# Antibody Fv swaps against a Wbl-type domain protein

The target was a 4Fe-4S Wbl-type domain-containing protein from Sphingomonadaceae.

Target sequence: MNENDRRFLQGWGDELSPTLDENYELVTGMARVPVCVACPMAQWYKLEHPPSKPSEEPRQATLECFCTAYRGVMYDGRRVVTACDARLDALKSESGDLE

Starting Fv, numbered sequentially along each chain: VH: DVQLQESGPSLVKPSQTLSLTCSVTGDSISSGLWSWIRKFPGNRLEYMGYVRSSGYTRYNPSLKSRISITRDTSKNQYYLDLNSVTTEDTATYYCANNDLDYWGQGTLVTVSA VL: DIVLTQSPATLSVTPGNSVSLSCRASQSINDFLHWYQQKSHESPRLLIKYASTLESGIPSRFSGSGSGTDFTLSINSVETEDFGMYFCQQGFTRLPTFGGGTKLEIK

In silico complex, binder last:
């Protein structure tokens, strides 16, 4: 994890959603941390991956994020949103102290 | 300059509840995670759990049926209750902040008949 | 649980010599590994965070390295004030775990 992502996660780690908090190792294991981990418009969910055959090991669980602002999955372990105007607007509306 | 200080009894009888208070100065517990850690004789450290300012908690699974961590943001204090103690719970108990970079002085609690 | 194995359990050293302490994780924890010093009758003191970042106020003779599963704390030219216990701690999970410790003692 690069230093900027680590610093971002450290600054917001106390405010993670229950899904992210309960699965924190799936966040600290990310190669890059999306700003969506600390966004009011983000809906995080965990995916389990059952094996296709009974003898195979289960794959590690993964996290995905649906964004209610863009109405789509904005994180699925591939591309990472590192800057987002919708997030900044949502933070202003929610707290009023970012004006 | 955050300071944490543990307080409570130093001697508890088996089967009773161990109750400790952490008093925080220099920072507000209205945000962040506030932790309890203990060190057994023989220098083994065990992370016990935390409480958020919201009251949300997570506990070490080995303690889940016996542990409760609560807070009072108006007093800037948080608390540890450990039920049904045995002599194996004899340890030095520490409170600490989220990053575990500020620790209290520690309080030795002995569980003995 | 992520198990952290510290070695050696005890390290005897003459002041002025350099030492290295090992911490091995049971799985990759990236760089989420922190080092603490604890002297007798004192609380743990954070020395190194995120494997290699020296905490403010810690002497530069302390350094950390490693990532993934293998981590090292190095003390260049040990001073008499450095004797005590050293612990590693993982912050990769929300419920951290600690290594068993290395006792640094005078030879």
């Amino acid at each position: 994890m690069n230093e900027n992502d680590r610093r971002f996660l450290q600054g917001w780690g106390d405010e993670l959603s229950p899904t992210l908090d309960e699965n924190y190792e799936l966040v600290t294991g990310m190669a890059r941390v999306p700003v969506c981990v600390a966004c009011p418009m983000a809906q995080w969910y965990k995916l389990e991956h059952p094996p296709s055959k009974p003898s195979e090991e289960p794959r590690q669980a993964t996290l995905e994020c649906f964004c209610t602002a863009y109405r789509g999955v904005m994180y699925d372990g591939r591309r990472v949103v590192t800057a987002c105007d919708a997030r900044l607007d949502a933070l202003k509306s929610e707290s009023g102290d970012l004006e | 300059d955050v300071q944490l200080q543990e307080s409570g009894p130093s001697l508890v009888k088996p089967s009773q509840t161990l109750s400790l208070t952490c008093s925080v100065t220099g920072d507000s517990i209205s945000s962040g995670l506030w932790s309890w850690i203990r060190k057994f004789p023989g220098n083994r450290l065990e992370y016990m759990g935390y409480v958020r300012s919201s009251g949300y908690t997570r506990y070490n699974p080995s303690l889940k049926s016996r542990i409760s961590i609560t807070r009072d943001t108006s007093k800037n204090q948080y608390y540890l209750d450990l039920n049904s103690v045995t002599t194996e719970d004899t340890a030095t108990y520490y409170c600490a902040n989220n990053d575990l970079d500020y620790w209290g002085q520690g309080t030795l609690v002995t569980v003995s008949a | 649980d992520i198990v952290l194995t510290q070695s050696p359990a005890t390290l005897s050293v003459t002041p002025g010599n350099s030492v290295s302490l090992s911490c091995r994780a049971s799985q990759s924890i990236n760089d989420f590994l922190h080092w603490y010093q604890q002297k007798s009758h004192e609380s743990p003191r954070l020395l190194i965070k995120y494997a290699s970042t020296l905490e403010s106020g810690i002497p530069s003779r302390f350094s950390g390295s490693g990532s993934g599963t293998d981590f090292t704390l190095s003390i260049n030219s040990v001073e008499t004030e450095d004797f005590g216990m050293y612990f590693c701690q993982q912050g990769f999970t929300r419920l951290p775990t600690f290594g068993g410790g290395t006792k640094l003692e005078i030879k």

All structures and binding outcomes here were computed, and none has been checked by experiment.

## CDR-H2 and CDR-L3

Step 1 was VH p.Arg52Lys, in CDR-H2. The arginine lay against target Asp14, hydrogen-bonded to its backbone and formed a salt bridge with target Asp21. Applied to the starting sequence, the swap was predicted to favor binding. Lysine kept those interactions and added a hydrogen bond to the backbone of target Leu16. Nearby, VH Tyr56 gained contact with target Pro18, and VH Arg58 with target Glu22. The compact ammonium tip probably fitted among the backbone oxygens better than a broad guanidinium group. This variant became the parent sequence.

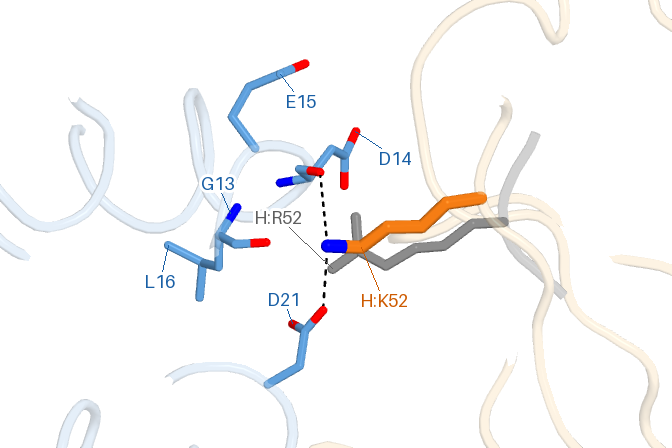
VH p.Arg52Lys with the old side chain in gray, the new one in orange, and target residues including Asp14, Leu16 and Asp21 in blue. The close-ups each come from a single predicted structure, whose polar contacts are dashed; a bond that most other predictions lack is treated as absent in the text.

Step 2 was VL p.Thr93Leu, in CDR-L3, where threonine only grazed target Tyr24 and Glu25. The predicted effect was much weaker binding. The variant could not be placed reliably on the target, so its contacts were unknown. Threonine's faint contacts did not explain so large a loss, and the parent sequence was kept.

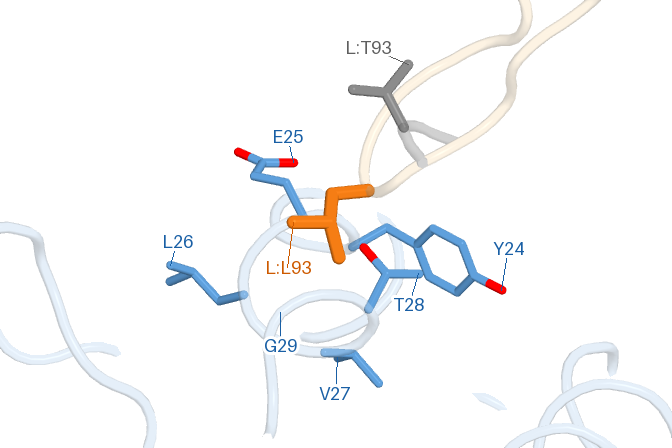
VL p.Thr93Leu overlaid on the parent pose, beside target Tyr24, Glu25 and Thr28.

Step 3 was VH p.Arg58Gln, in CDR-H2. Arginine hydrogen-bonded to the backbone of target Asp21 and rested against target Glu22. Once the swap was in the sequence, predicted affinity was higher. Glutamine made the same contacts, so these alone did not account for the gain. Arginine had formed no salt bridge here, and a shorter, neutral amide may have supplied the backbone bond more comfortably. The swap joined VH Lys52 in the parent sequence.

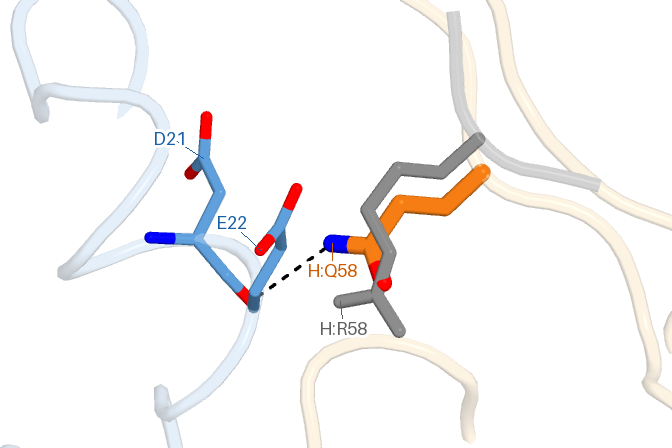
VH p.Arg58Gln beside target Asp21 and Glu22.

Step 4 was VH p.Tyr50His, also in CDR-H2. This tyrosine had hydrogen-bonded to target Asp21 in the starting design but by now only brushed it. In the model, the swap left binding essentially as it was. Histidine had no stable contact with the target, while VH Gln58 settled against target Asp21. The position seemed to contribute little in this background, and tyrosine stayed.

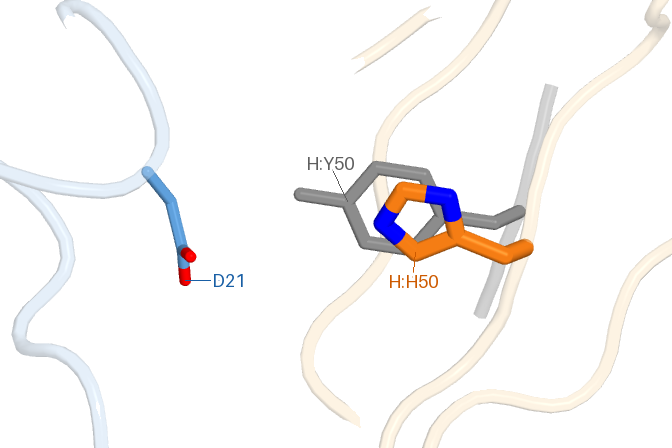
VH p.Tyr50His near target Asp21.

Step 5 was VH p.Gln58Lys, replacing the amide that bonded to the backbone of target Asp21 and lay against target Glu22. With this swap, the Fv was expected to bind less avidly. Lysine hardly reached either residue, and VH Tyr56 lost its packing against target Pro18 and Asp21. Despite the acidic neighbors, the position appeared to reward a well-placed hydrogen bond more than a positive charge. Glutamine was retained.

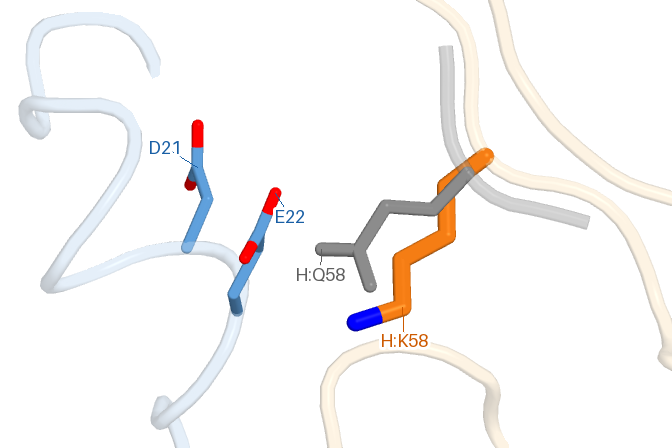
VH p.Gln58Lys beside target Asp21 and Glu22.

## The light-chain aromatics and the Asp14 site

Step 6 was VL p.Tyr50Phe, in CDR-L2. Tyrosine packed against the helical target residues Arg6 and Gln10 and hydrogen-bonded to the latter. The edited Fv was predicted to bind about as strongly as the parent sequence. Phenylalanine preserved both packing contacts without the hydrogen bond, suggesting that the hydroxyl added little to what the ring provided. The swap was not carried forward.

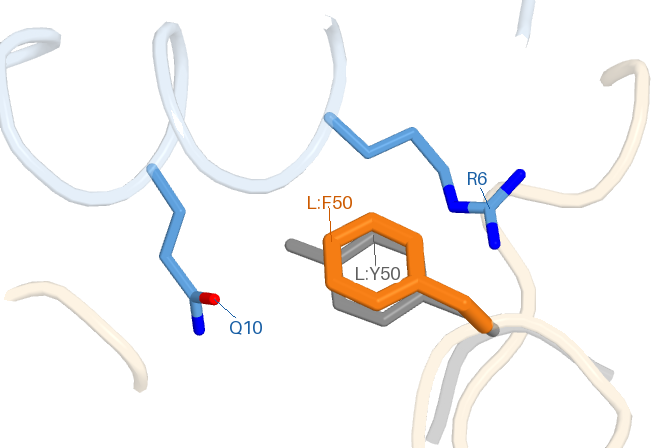
VL p.Tyr50Phe beside target Arg6 and Gln10.

Step 7 was VH p.Lys52Leu. Lysine lay against target Asp14, bonded to the backbones of target Asp14 and Leu16, and paired with target Asp21. Applied to the parent sequence, the swap strongly disfavored binding in the prediction. No dependable binding pose emerged. Leucine can form neither side-chain hydrogen bonds nor a salt bridge, so it presumably left this oxygen-rich site without a partner. Lysine stayed.

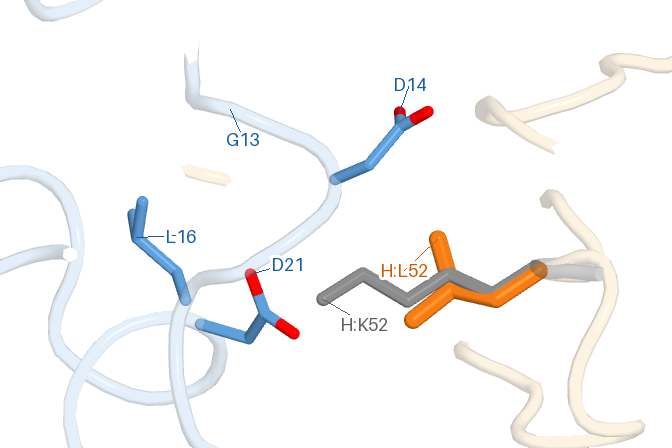
VH p.Lys52Leu overlaid on the parent pose, with target Gly13, Asp14, Leu16 and Asp21.

Step 8 was VL p.Phe32Tyr, in CDR-L1, where the ring sat against target Met1 and Thr28. The computed effect was weaker binding. Tyrosine kept both contacts but gained no hydrogen bond, and across the interface VH Tyr56 lost contact with target Pro18. An unpartnered hydroxyl may have nudged the Fv out of position, although the local contacts gave no clear explanation. Phenylalanine was kept.

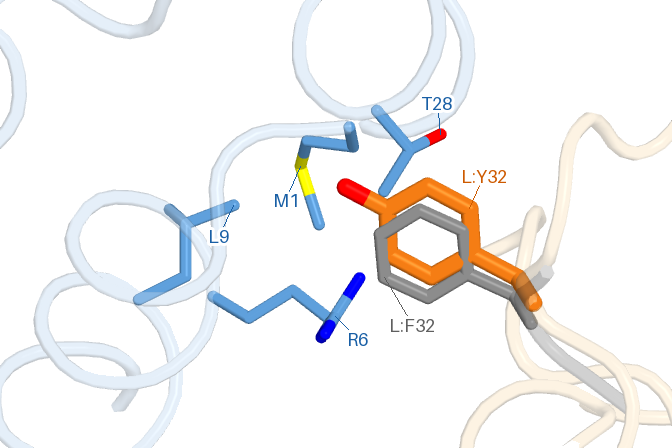
VL p.Phe32Tyr among target Met1, Arg6, Leu9 and Thr28.

Step 9 was VH p.Leu33Asn, in CDR-H1. Leucine was packed against target Asp14. With asparagine in the sequence, computed affinity was lower. The new side chain made only glancing contact with that aspartate. VH Lys52 also lost its packing there, as did VH Tyr56 against target Asp21. Leucine's nonpolar bulk probably helped seat Asp14 and the neighboring CDR-H2 loop, which a polar amide could not do as well. The swap was dropped.

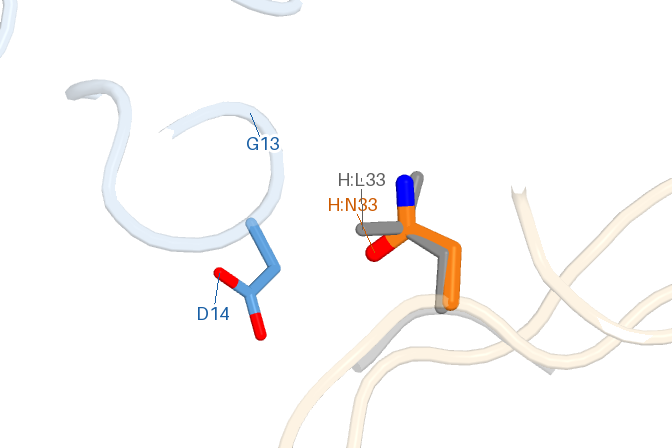
VH p.Leu33Asn beside target Gly13 and Asp14.

## CDR-H2 along target residues 14 to 22

Step 10 was VH p.Tyr56Asn. Tyrosine covered target Pro18 and Asp21 and hydrogen-bonded to target Glu22. The swap left modelled binding roughly unchanged. Asparagine made no lasting contact with the target, so the tyrosine's interactions appeared dispensable, however useful they looked in the structure. With nothing gained, the parent sequence stood.

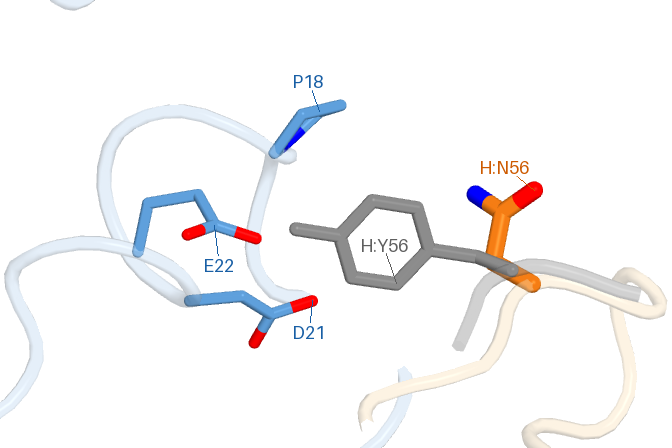
VH p.Tyr56Asn near target Pro18, Asp21 and Glu22.

Step 11 was VH p.Tyr56Arg, replacing the same ring and its contacts with target Pro18, Asp21 and Glu22. With this swap, the Fv was expected to bind about as avidly as before. Arginine still lay against Pro18 and formed a salt bridge with Asp21, but the bond to Glu22 was gone. Since VH Lys52 and VL Arg94 already paired with Asp21, another positive partner may have had little to add. Tyrosine remained.

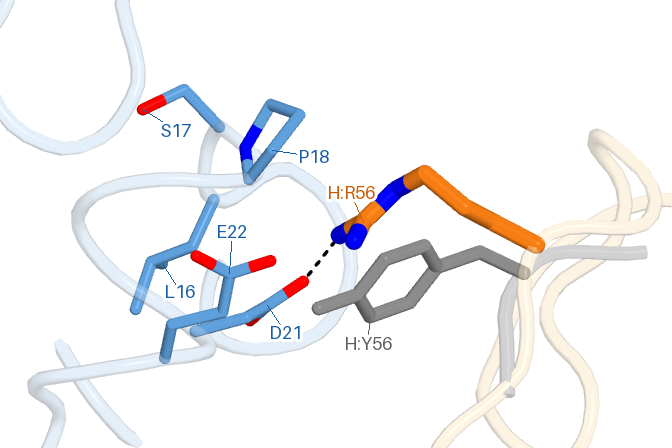
VH p.Tyr56Arg near target Pro18, Asp21 and Glu22.

Step 12 was VH p.Lys52Arg, restoring the starting residue in a sequence that now carried VH Gln58. Lysine had linked the backbones of target Asp14 and Leu16 to the side chain of target Asp21. The edited Fv was predicted to bind far less strongly. Arginine kept the salt bridge and the Asp14 contacts, but bonded to the backbone of target Gly13 instead of Leu16. VH Asn98 gained a hydrogen bond to target Asp14, while VH Gly32 lost its backbone bond to that residue and VH Tyr56 came away from target Pro18. As in step 1, charge alone seemed insufficient, with the shape of the tip deciding the fit. Lysine was retained.

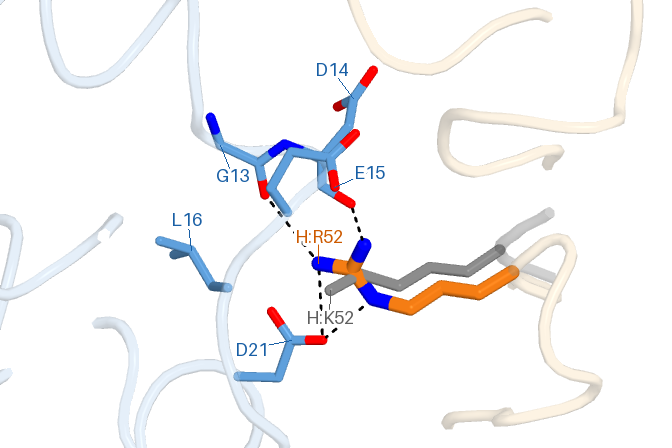
VH p.Lys52Arg among target Gly13, Asp14, Leu16 and Asp21.

## CDR-L1, CDR-L3 and the Asp21 site

Step 13 was VL p.Asp31Arg, in CDR-L1, where aspartate formed a salt bridge with target Arg6. Applied to the parent sequence, the swap was predicted to disfavor binding. The new arginine held no consistent target contact. VL Asn30 lost its bond to the backbone of target Thr28, and VH Lys52 its packing against target Asp14. Turning an attractive charge pair into a repulsive one probably loosened the fit beyond the site itself. Aspartate stayed.

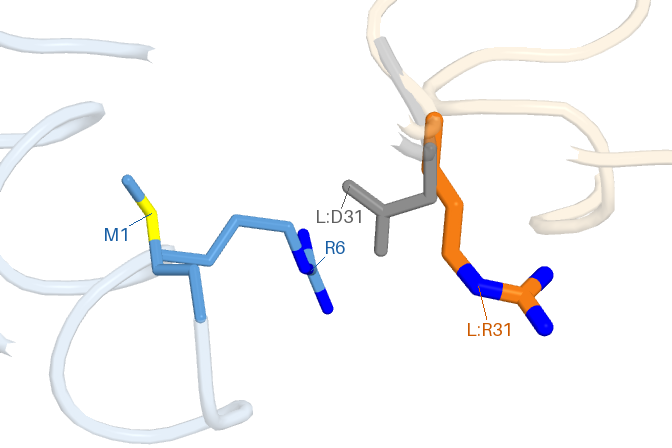
VL p.Asp31Arg near target Met1 and Arg6.

Step 14 was VL p.Gly91Ala, in CDR-L3. Glycine lay at the limit of contact with target Tyr24 and Thr28. The expected effect was binding that was neither stronger nor weaker. Alanine touched the same residues just as faintly, so there seemed to be room for a methyl group but little for it to grip. The swap was not adopted.

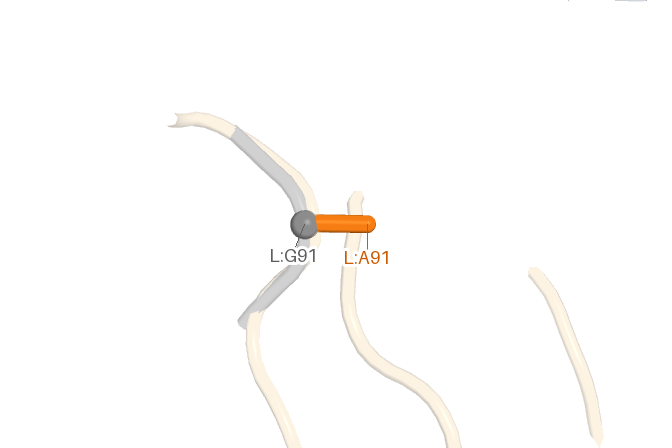
VL p.Gly91Ala, with no target residue near enough to be drawn.

Step 15 was VH p.Lys52Asn, putting an amide where lysine engaged target Asp14, Leu16 and Asp21. Once it was in the sequence, predicted affinity was much lower. Asparagine kept no stable hold on the target. VH Tyr50 regained a hydrogen bond to target Asp21, but VH Tyr56 lost its packing there. A short, neutral side chain presumably lacked both the reach and the charge for this site, and lysine was kept.

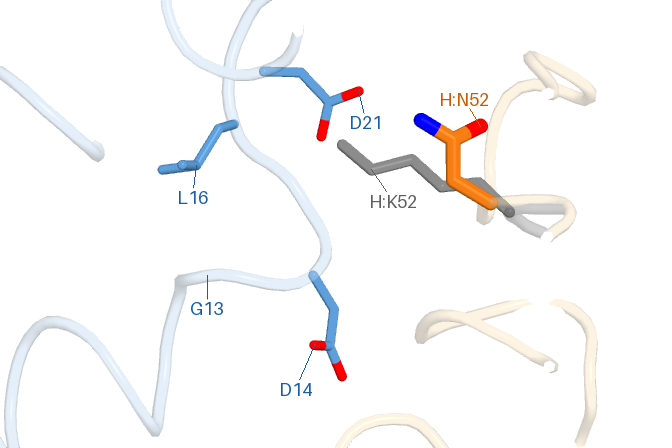
VH p.Lys52Asn with target Gly13, Asp14, Leu16 and Asp21.

Step 16 was VL p.Arg94Asn, in CDR-L3. Arginine lay against target Asp21 and Tyr24, formed a salt bridge with Asp21 and bonded to the backbone of target Gly13. In the model, the swap greatly weakened binding. Asparagine still touched Asp21 and Tyr24 and bonded to the Asp21 backbone, but the salt bridge and the Gly13 link were gone. So were the hydrogen bonds from VH Tyr56 to target Glu22 and from VH Gln58 to target Asp21, along with VL Tyr50's packing against target Gln10. The long, charged side chain had probably anchored both antibody chains, and it was retained.

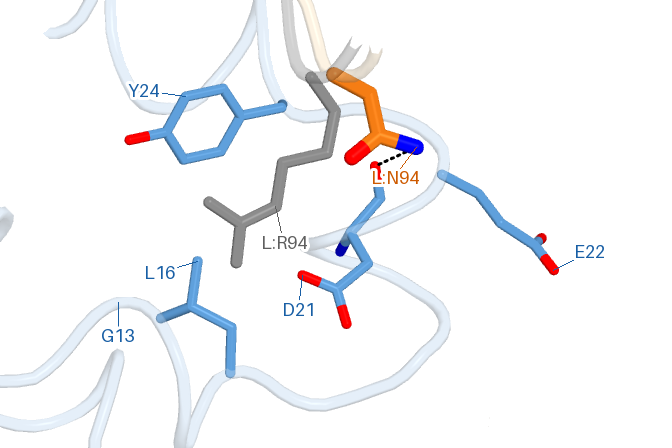
VL p.Arg94Asn among target Gly13, Asp21 and Tyr24.

Step 17 was VL p.Thr93Phe, at the threonine that skimmed target Tyr24 and Glu25. With this swap, the Fv was expected to bind much as before. Phenylalanine packed against Glu25, while VL Asn30 lost its bond to the backbone of target Thr28, and the two changes may have offset each other. Tolerance of this larger ring argued against simple bulk as the cause of the leucine result in step 2. Threonine stayed.

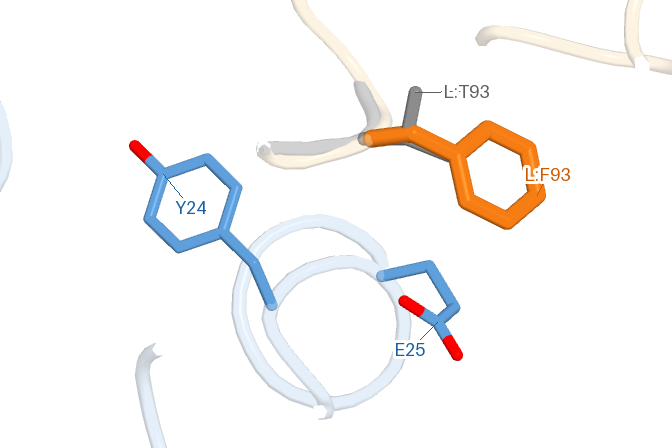
VL p.Thr93Phe beside target Tyr24 and Glu25.

## The whole interface

The best design carried VH p.Arg52Lys + p.Arg58Gln, with VL unchanged. It was predicted to bind far better than the starting Fv, although confidence in its modelled interface was only moderate.

Final sequence: VH: DVQLQESGPSLVKPSQTLSLTCSVTGDSISSGLWSWIRKFPGNRLEYMGYVKSSGYTQYNPSLKSRISITRDTSKNQYYLDLNSVTTEDTATYYCANNDLDYWGQGTLVTVSA VL: DIVLTQSPATLSVTPGNSVSLSCRASQSINDFLHWYQQKSHESPRLLIKYASTLESGIPSRFSGSGSGTDFTLSINSVETEDFGMYFCQQGFTRLPTFGGGTKLEIK

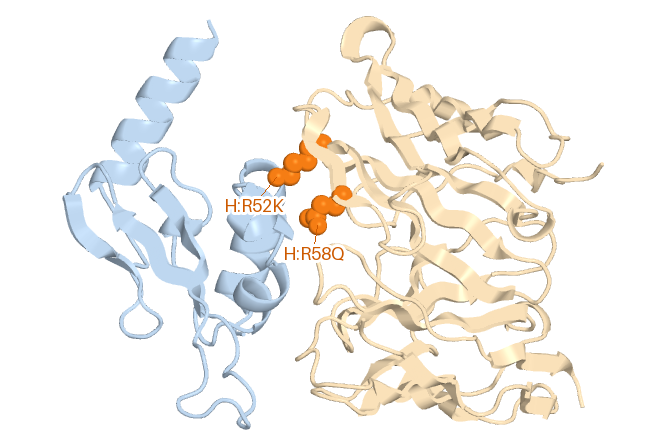
The final complex, with the target in pale blue, the Fv in pale orange and the side chains that differ from the start as orange spheres.

The predictions favored two positive anchors converging on target Asp21, each also bonding to the target backbone. VH 52 needed lysine, which reached target Asp14 and Leu16, whereas arginine, leucine and asparagine all fared much worse. VL 94 favored a long arginine, reaching target Gly13 and lying against Tyr24, over a short amide. Around these anchors, the preferences were neutral glutamine at VH 58 for the Asp21 backbone and nonpolar leucine at VH 33 against Asp14.

Elsewhere on the light chain, the models favored an acidic VL 31 opposite target Arg6 and a ring without a hydroxyl at VL 32, against target Met1 and Thr28. VL Phe92 contacted target Glu25, Thr28 and Gly29 but was never varied. VH 50, VH 56, VL 50 and VL 91 tolerated the swaps tried without improving.

The changes to avoid, on these predictions, were altering either anchor, placing a positive charge at VH 58 or VL 31, making VH 33 or VL 32 more polar, and putting leucine at VL 93. Although much of the site was acidic, the models rewarded positive charge only where the side chain also had the right length and shape.